Designing a minibinder against a Dyadobacter ester cyclase

Target, an ester cyclase from Dyadobacter (possibly a single domain of it): MGTKESTLLYRWFDQVWNKNDENAIGLLMTDHADFQGIETKSGTKGAPAFKLFFQDFTTQFHNIHIEVEEVISEGEMEAARTVITAKHAATGKDVVIPGLCMVKVESGQIAQAWNSYDFLSMHQQLGGKLVSATDSQFQQ

Starting binder, a 63-residue minibinder: DDDVRRYRLIYDDDVNPFPLLNFLRYYFRQNIAGSDDDDVTVRMYPKYDDDGKPYALIVIRRR

Folding the sequences together gives this model.
Amino acid sequence: MGTKESTLLYRWFDQVWNKNDENAIGLLMTDHADFQGIETKSGTKGAPAFKLFFQDFTTQFHNIHIEVEEVISEGEMEAARTVITAKHAATGKDVVIPGLCMVKVESGQIAQAWNSYDFLSMHQQLGGKLVSATDSQFQQ
Amino acid sequence: DDDVRRYRLIYDDDVNPFPLLNFLRYYFRQNIAGSDDDDVTVRMYPKYDDDGKPYALIVIRRR
């Protein structure tokens, strides 16, 4: 409980996502951070790249809350198990996205991150279906 | 030789998938192609079917 709240990763989810503070991104993530598992626009990295992802996600999803279920830390490494809840603005549908995040910390900032979020499940919750494209009707 | 898989992401209502596609690309690299990102490309193409309904064509190529 107190250990969870003392981690950088918990502070990251709390300030950036739960408090919707875009300016916290540059304070808590380095400008050279390498991160995986989140698609970003080509040609950017670090805090500026994450800011673009954050802007894109928060434009399409409102009422974002990230429940941090567990956090562990050892040395410069932290890992969290999370559940994202949000509302898809265009449809009003709610989504629940479980995920895992691991980060390497440098001087109080995220310098590397590995993320695993079930975004296919997100599409399915919004009514999307993934089908093989072998049917001639779908290959047009 | 390339191993190519094709999927369509379709919606049962008027949801436009195009703004959501960037959240999905990395999922396919991790979950369908395995862990070696350099050997896999994922391309997503916005398309319209014969009735004018939007869908996404997803093409996964593995070297």
């Amino acid at each position: 409980m107190g250990t969870k709240e003392s981690t950088l990763l918990y502070r990251w989810f709390d300030q950036v996502w739960n408090k919707n503070d875009e300016n916290a991104i540059g304070l808590l993530m380095t400008d050279h951070a390498d991160f995986q598992g989140i698609e970003t626009k080509s040609g950017t990295k670090g805090a500026p790249a994450f800011k673009l992802f954050f802007q894109d996600f928060t434009t399409q999803f409102h009422n974002i809350h990230i429940e941090v279920e567990e956090v562990i830390s050892e040395g410069e490494m932290e890992a969290a198990r999370t559940v994202i809840t949000a509302k898809h603005a265009a449809t009003g549908k709610d989504v629940v996205i479980p995920g895992l995040c691991m980060v390497k910390v440098e001087s109080g900032q995220i310098a590397q991150a590995w993320n695993s979020y079930d975004f296919l499940s997100m599409h399915q919750q919004l009514g999307g279906k993934l089908v093989s494209a072998t049917d001639s009707q779908f290959q047009q | 030789d390339d191993d190519v898989r094709r999927y369509r992401l379709i919606y049962d209502d008027d949801v436009n998938p195009f703004p959501l596609l960037n959240f999905l690309r990395y999922y396919f690299r991790q979950n369908i192609a395995g862990s070696d990102d350099d050997d896999v490309t994922v391309r997503m193409y916005p398309k319209y079917d014969d009735d004018g309904k939007p869908y996404a064509l997803i093409v996964i190529r593995r070297r």

All structures and binding outcomes here are computed predictions, and none has been measured in an experiment.

1. How does F23V/L24I rate as a change to the starting binder, the first parent? In its helix, F23 lies against target F53, D56, F57, F119 and M122, and L24 against target L120 and H123. Result: Harmful, the prediction says. V23 no longer reaches target D56 or M122, while I24 keeps its neighbours and adds target F119. Valine probably underfills this aromatic pocket, though either edit could contribute.

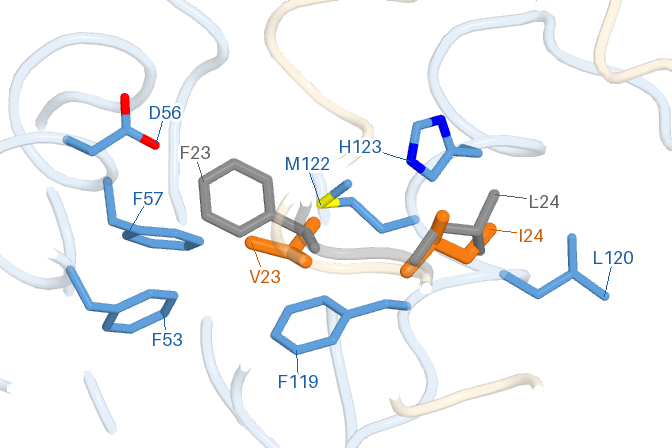
F23V/L24I near target F53, F57, F119 and H123, with old side chains in gray, new ones in orange and target residues in blue. The close-ups each come from a single predicted structure, whose polar contacts are dashed; some don't hold up in repeat predictions, and the text doesn't count them.

2. What is the likely effect of L20M/L24Y? The binder's helical L20 nestles among target F61, H88 and H123, and its backbone hydrogen-bonds to that histidine, H123. Binder L24 meets target L120 and H123. Result: Likely a large loss in binding. M20 touches target H123 and L126 but gives up F61, H88 and the hydrogen bond. Y24 keeps the same partners, so poorer seating at position 20 is a plausible cause, as is tyrosine's bulk.

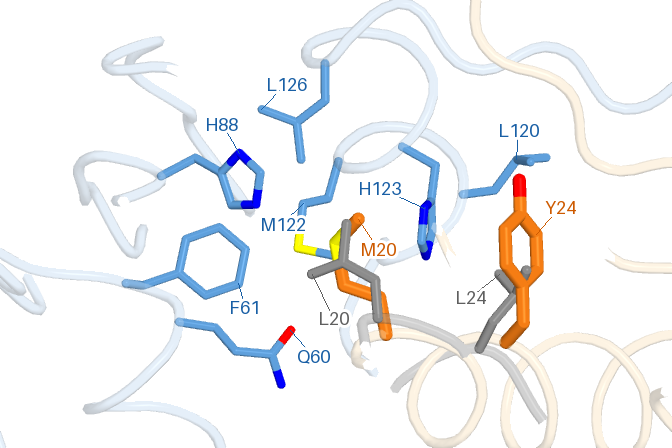
L20M/L24Y near target F61, H88, L120 and H123.

3. Does Y7L/Y27L strengthen the binder's hold? Y7, on its first strand, rests on target L130 and V131, and Y27, on its helix, covers target D118 and L120. Result: No, predicted binding gets weaker. L7 only grazes the target strand, and L27 retains just target L120. The broad rings probably cover these surfaces better than leucine can.

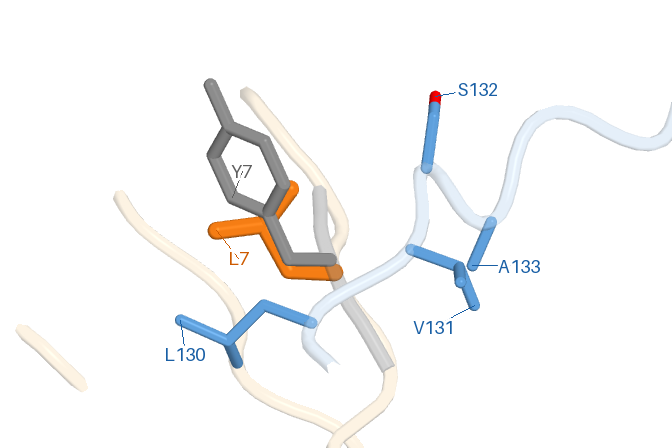
Y7L beside target L130, V131, S132 and A133.

4. What is the net effect of R8E/L20F? The binder's R8 pairs its backbone with target V131 and leans on target A133 and F138, while its L20 sits among target F61, H88 and H123. Result: No net effect is predicted, and the parent stays. E8 loses target F138 but preserves the strand pairing. F20 keeps the backbone bond to target H123 and trades F61 for Q60 and L126. A hydrophobic ring seems tolerable here, unless the edits offset each other.

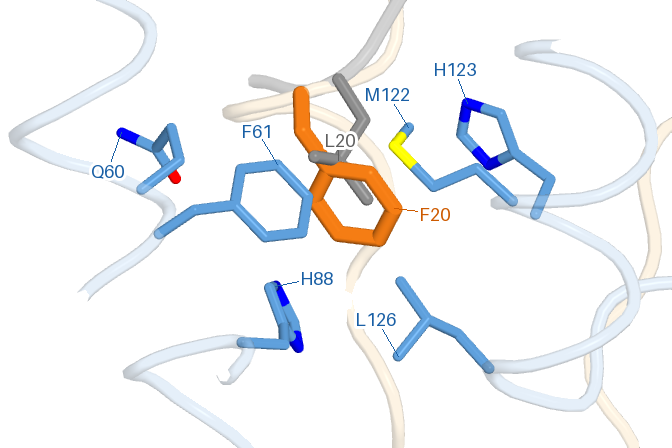
L20F among target Q60, F61, H88, H123 and L126.

5. How does D12E/F23Y rate? The binder's loop residue D12 only brushes target G127, and its F23 fills the pocket lined by target F53, D56, F57, F119 and M122. Result: Beneficial, by prediction, and this variant becomes the parent. The longer E12 forms a salt bridge with target K129. Y23 preserves the aromatic packing and hydrogen-bonds to target D56 and the F57 backbone. Both edits add plausible polar partnerships, so neither can take sole credit.

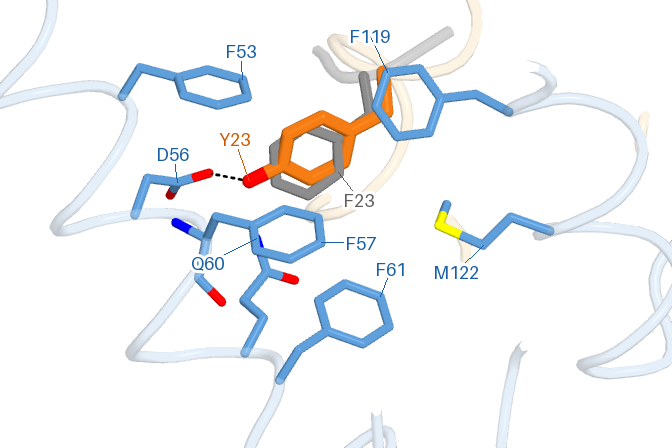
F23Y among target F53, D56, F57, F119 and M122.

6. What is the likely effect of Y11L/L20N? The binder's strand residue Y11 hydrogen-bonds to target H123 and lies along target L126, G127 and G128. Its L20 contacts target F61, M122 and H123. Result: Likely a severe loss in binding. The complex cannot be modelled reliably, so there are no new contacts to read. Removing a hydroxyl and putting a polar amide in a hydrophobic site could both hurt.

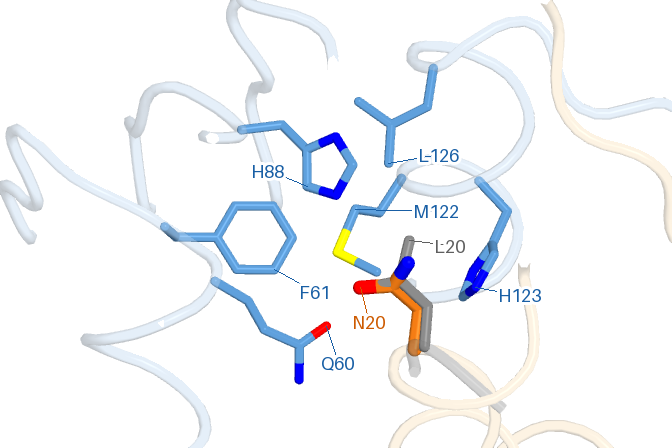
L20N with target F61, H88, M122 and H123.

7. Does R6Y/Y27I tighten binding? The binder's R6 pairs with target A133 through the backbone, and its Y27 rests on target L120. Result: No, computed binding weakens. Y6 keeps the pairing and adds contact with target A133, D135 and F138, but I27 merely skims target Y117 to L120. Losing the ring at position 27 is the likelier cause, echoing variant 3.

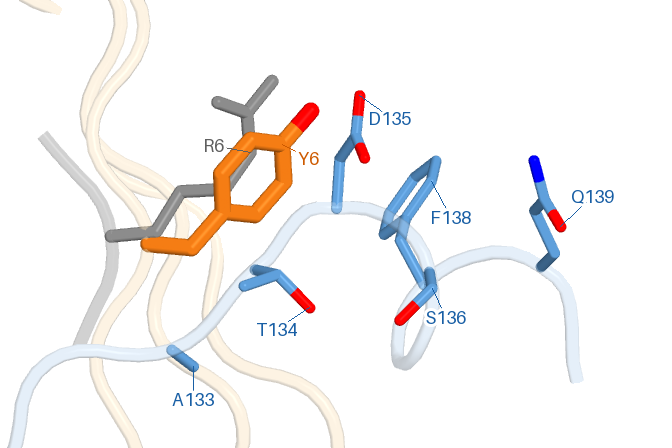
R6Y near target A133, D135 and F138.

8. What is the net effect of Y11L/Y26W? Binder Y11 hydrogen-bonds to target H123 and lines L126 to G128, while the helical Y26 lies over the target loop G37 to E39. Result: A large net loss in predicted binding. L11 touches only target L126, and the salt bridges of binder E12 and D13 rearrange or vanish. W26 leaves target E39 and reaches F53 and F119. Leucine's inability to make side-chain hydrogen bonds may matter, but the larger tryptophan could share the blame.

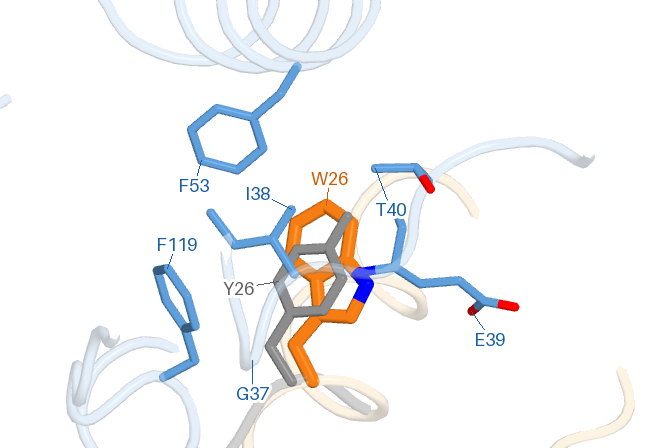
Y26W near target G37, I38, E39, F53 and F119.

9. How does L20S/Y55T rate? The binder's L20 sits against target F61, M122 and H123, whereas Y55, on its third strand, has no lasting target contact. Result: Very harmful, according to the model. S20 keeps the backbone bond to target H123 but none of the packing, and T55 also stays clear of the target. Serine probably leaves the hydrophobic site empty, although Y55T might disturb the binder's own fold.

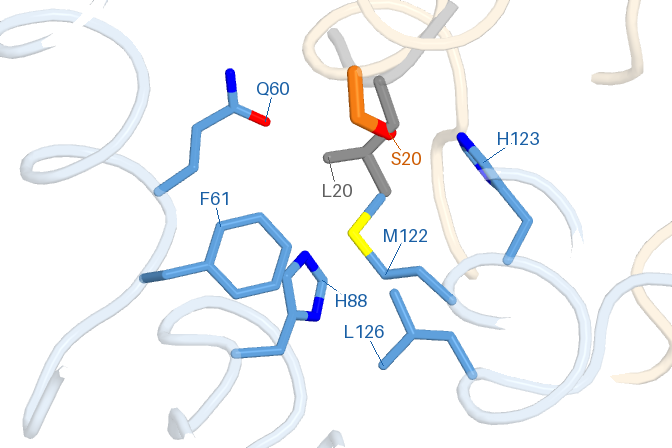
L20S among target F61, H88, M122 and H123.

10. What is the likely effect of L20I/D49N? Binder L20 again starts against target F61, M122 and H123, and D49, on the second strand, makes no steady contact with the target. Result: Likely a steep drop in binding. No dependable bound arrangement emerges, so contacts cannot explain it. Isoleucine branches next to the backbone and may fit poorly despite being hydrophobic, but D49N cannot be excluded.

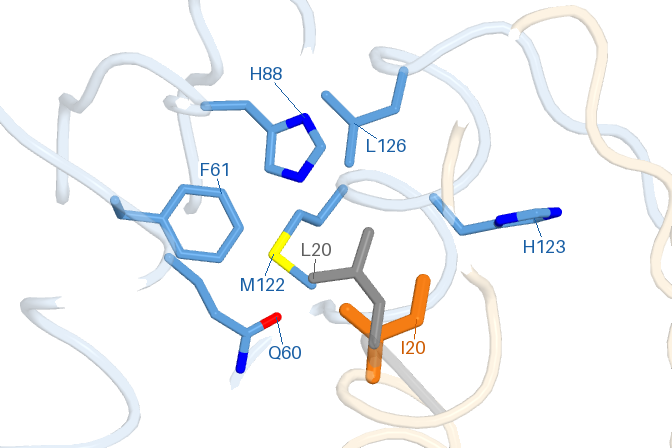
L20I with target F61, H88, M122 and H123.

11. Does R6V/Q30R strengthen the binder's hold? Its R6 makes a backbone pairing with target A133, and its helical Q30 lightly touches target N115 and S116. Result: No, predicted binding stays roughly where it was, and the parent is kept. V6 preserves the pairing and rests against target A133, while R30 finds no stable partner. Neither original side chain appears essential.

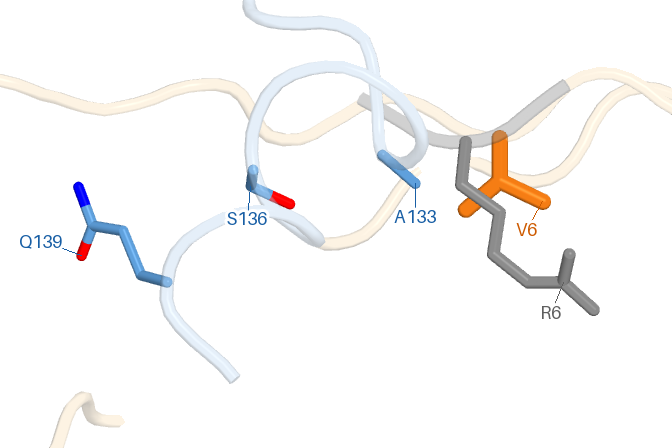
R6V near target A133, S136 and Q139.

12. What is the net effect of D13N/Y26E? The binder's loop residue D13 forms a salt bridge with target K93, and its Y26 covers target G37, I38 and E39. Result: A net gain in predicted binding, making this the new parent. N13 hydrogen-bonds to the target L126 backbone instead, and E26 touches the same loop as tyrosine did. The new bond may help, but the contacts do not fully explain the gain: binder E12 also loses its salt bridge, and E26 sits beside an acidic residue.

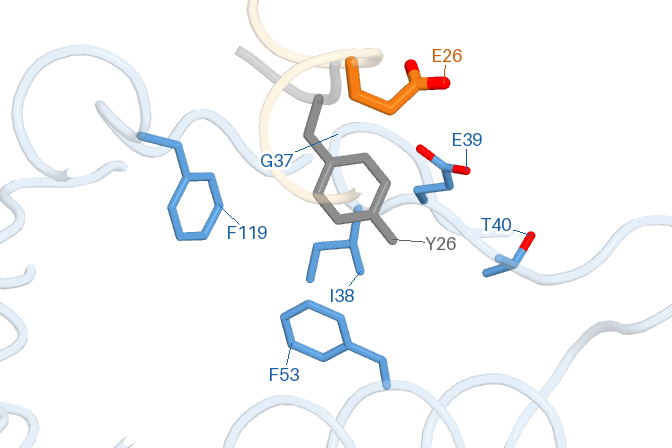
Y26E beside target G37, I38 and E39.

13. How does L9S/P19D rate? The binder's strand residue L9 fits against target H123 and G128, and the backbone of its helical P19 hydrogen-bonds to target Q60. Result: Strongly harmful, as modelled. D19 keeps that bond, but S9 makes only glancing contact, and binder Y11 and L20 each lose a hydrogen bond to target H123. Leucine's bulk may steady this region, though replacing proline could also alter the helix.

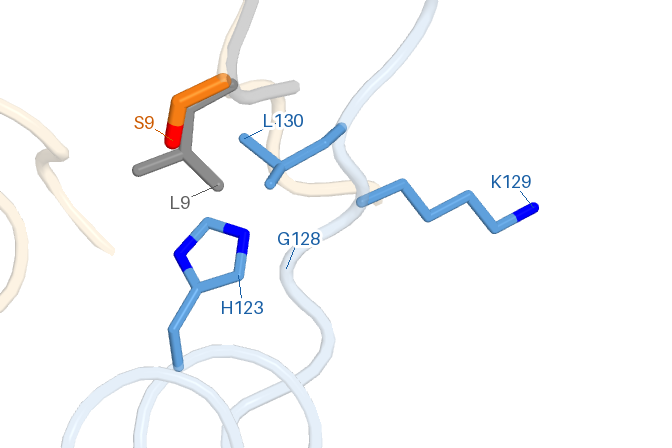
L9S near target H123, G128, K129 and L130.

14. What is the likely effect of Y23F/L24K? Binder Y23 occupies the aromatic pocket and hydrogen-bonds to target D56 and Q60, while binder L24 meets target F119, L120 and H123. Result: Likely a major loss in binding. F23 still packs extensively but lacks the hydroxyl's bonds, and K24 hardly engages the target. Since earlier parents accommodate F23, a charge on the hydrophobic patch at position 24 is the stronger suspect.

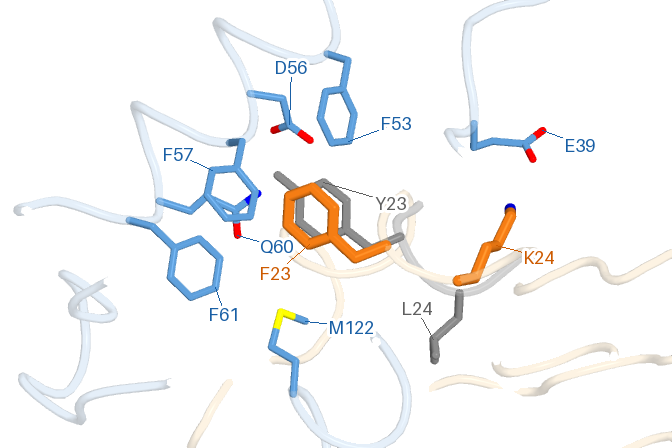
Y23F/L24K near target E39, F53, D56, F57 and Q60.

15. Does R6K/R25Q tighten binding? The binder's R6 pairs its backbone with target A133, and its helical R25 forms a salt bridge with target E39. Result: No, computed binding is about the same, so the parent stands. K6 extends the pairing to target T134. Q25 still touches target E39 without the bridge, and binder E26 now lies close to that like charge. Either these changes are minor or they cancel.

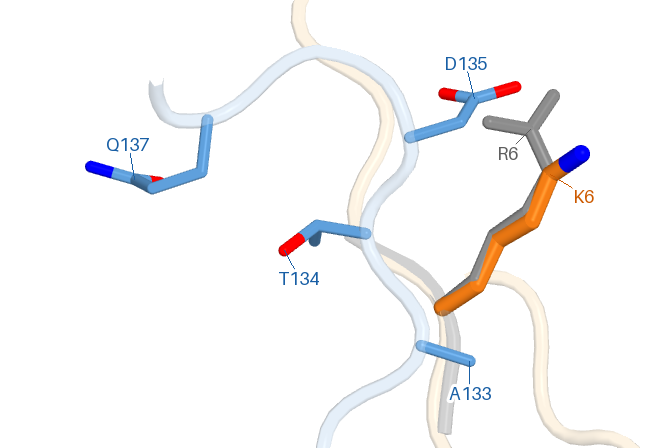
R6K near target A133, T134 and D135.

16. What is the net effect of Y11K/E26Q? Binder Y11 hydrogen-bonds to target H123 and lines L126 to G128, and binder E26 lies on target G37 to E39. Result: A net loss in predicted binding. K11 bonds to the target L126 backbone, and Q26 to the backbone of target G37 to E39. Elsewhere, binder L20 loses its packing with target H123, and binder N22 and Y23 lose bonds to target D56 and Q60, respectively. With contacts both gained and lost, the cause is unclear.

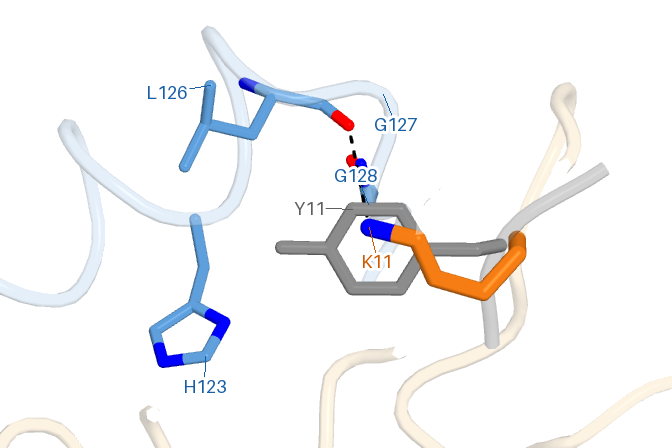
Y11K near target H123, L126, G127 and G128.

17. How does R6V/Y11Q rate? Binder R6 pairs with target A133, and binder Y11 still bonds to target H123 and lies along L126 to G128. Result: Beneficial, the prediction says, and this variant becomes the parent. V6 adds packing against target A133, and Q11 bonds to the target L126 backbone. Binder E12 pairs with target G127, and binder V15 reaches target T91. R6V appears in a neutral pair in variant 11, hinting that glutamine matters. Yet the K11 variant shows similar new contacts, so these alone do not explain the gain.

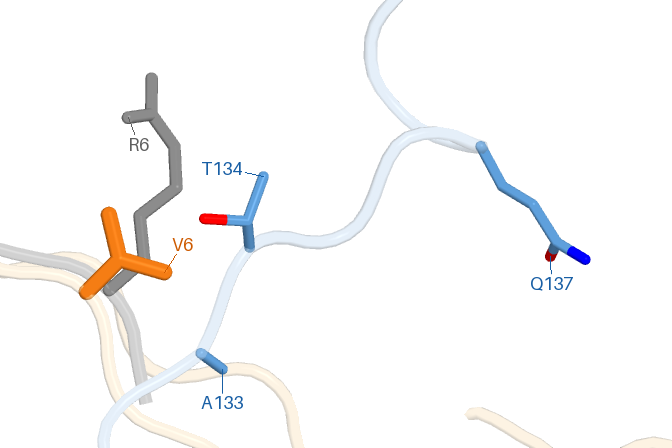
R6V near target A133, T134 and Q137.

18. What is the likely effect of L9S/L57H? The binder's L9 sits against target H123 and G128, and L57, on its third strand, touches target F138. Result: Likely a large loss in binding, leaving the parent in place. S9 hydrogen-bonds to target H123 and H57 still meets target F138, but binder Y7 loses target L130, and binder L20 loses target Q60 and M122. As in variant 13, serine probably cannot replace leucine's packing, although L57H may contribute.

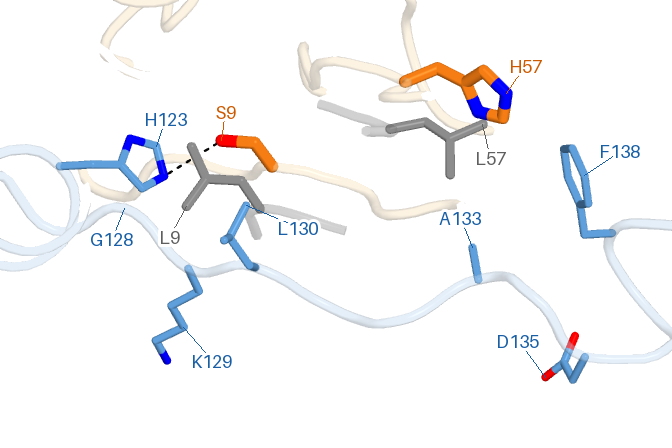
L9S/L57H near target H123, G128, L130 and F138.

The best design is variant 17, which carries R6V/Y11Q/D12E/D13N/F23Y/Y26E. It is predicted to bind far better than the starting binder, with a confidently modelled interface.

Final binder: DDDVRVYRLIQENDVNPFPLLNYLREYFRQNIAGSDDDDVTVRMYPKYDDDGKPYALIVIRRR

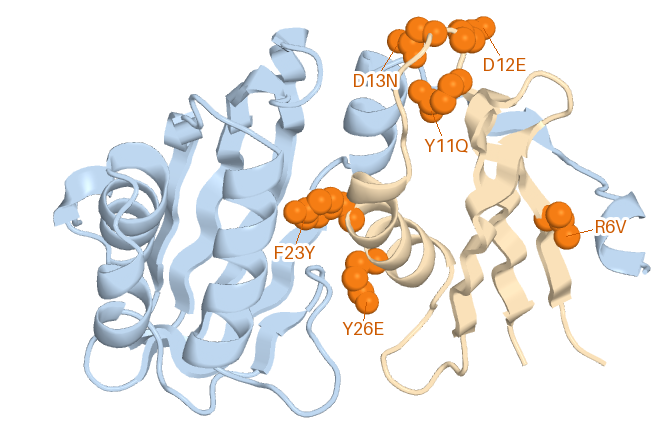
The final complex, with the target in pale blue, the binder in pale orange and side chains that differ from the start as orange spheres.

What does this target want from a binder? The predictions favor a strand paired with the target's backbone between G127 and A133, together with a helix that covers its hydrophobic surface. Because the edits come in pairs, the preferences at single positions are inferences.

Along the binder's strand and the following loop, the predictions favor tyrosine at 7 against target L130 and leucine at 9 against target H123. Position 11 does best with glutamine, and tyrosine also serves. Glutamate at 12 and asparagine at 13 make backbone-directed bonds to target G127 and L126. Position 6 accepts valine, lysine or arginine, probably because its backbone does the work.

On the binder's helix, they favor leucine at 20, with phenylalanine tolerated, and tyrosine at 23, which combines packing against target F53, F57 and F119 with a bond to target D56. Leucine at 24 and tyrosine at 27 cover target L120, and glutamate is accepted at 26.

The changes to avoid are those found in variants with weaker predicted binding: serine at 9, leucine or lysine at 11, polar residues, isoleucine or methionine at 20, valine at 23, lysine or bulky tyrosine at 24, and loss of the rings at 7 and 27. Individual salt bridges appear more dispensable than well-fitted hydrophobic side chains.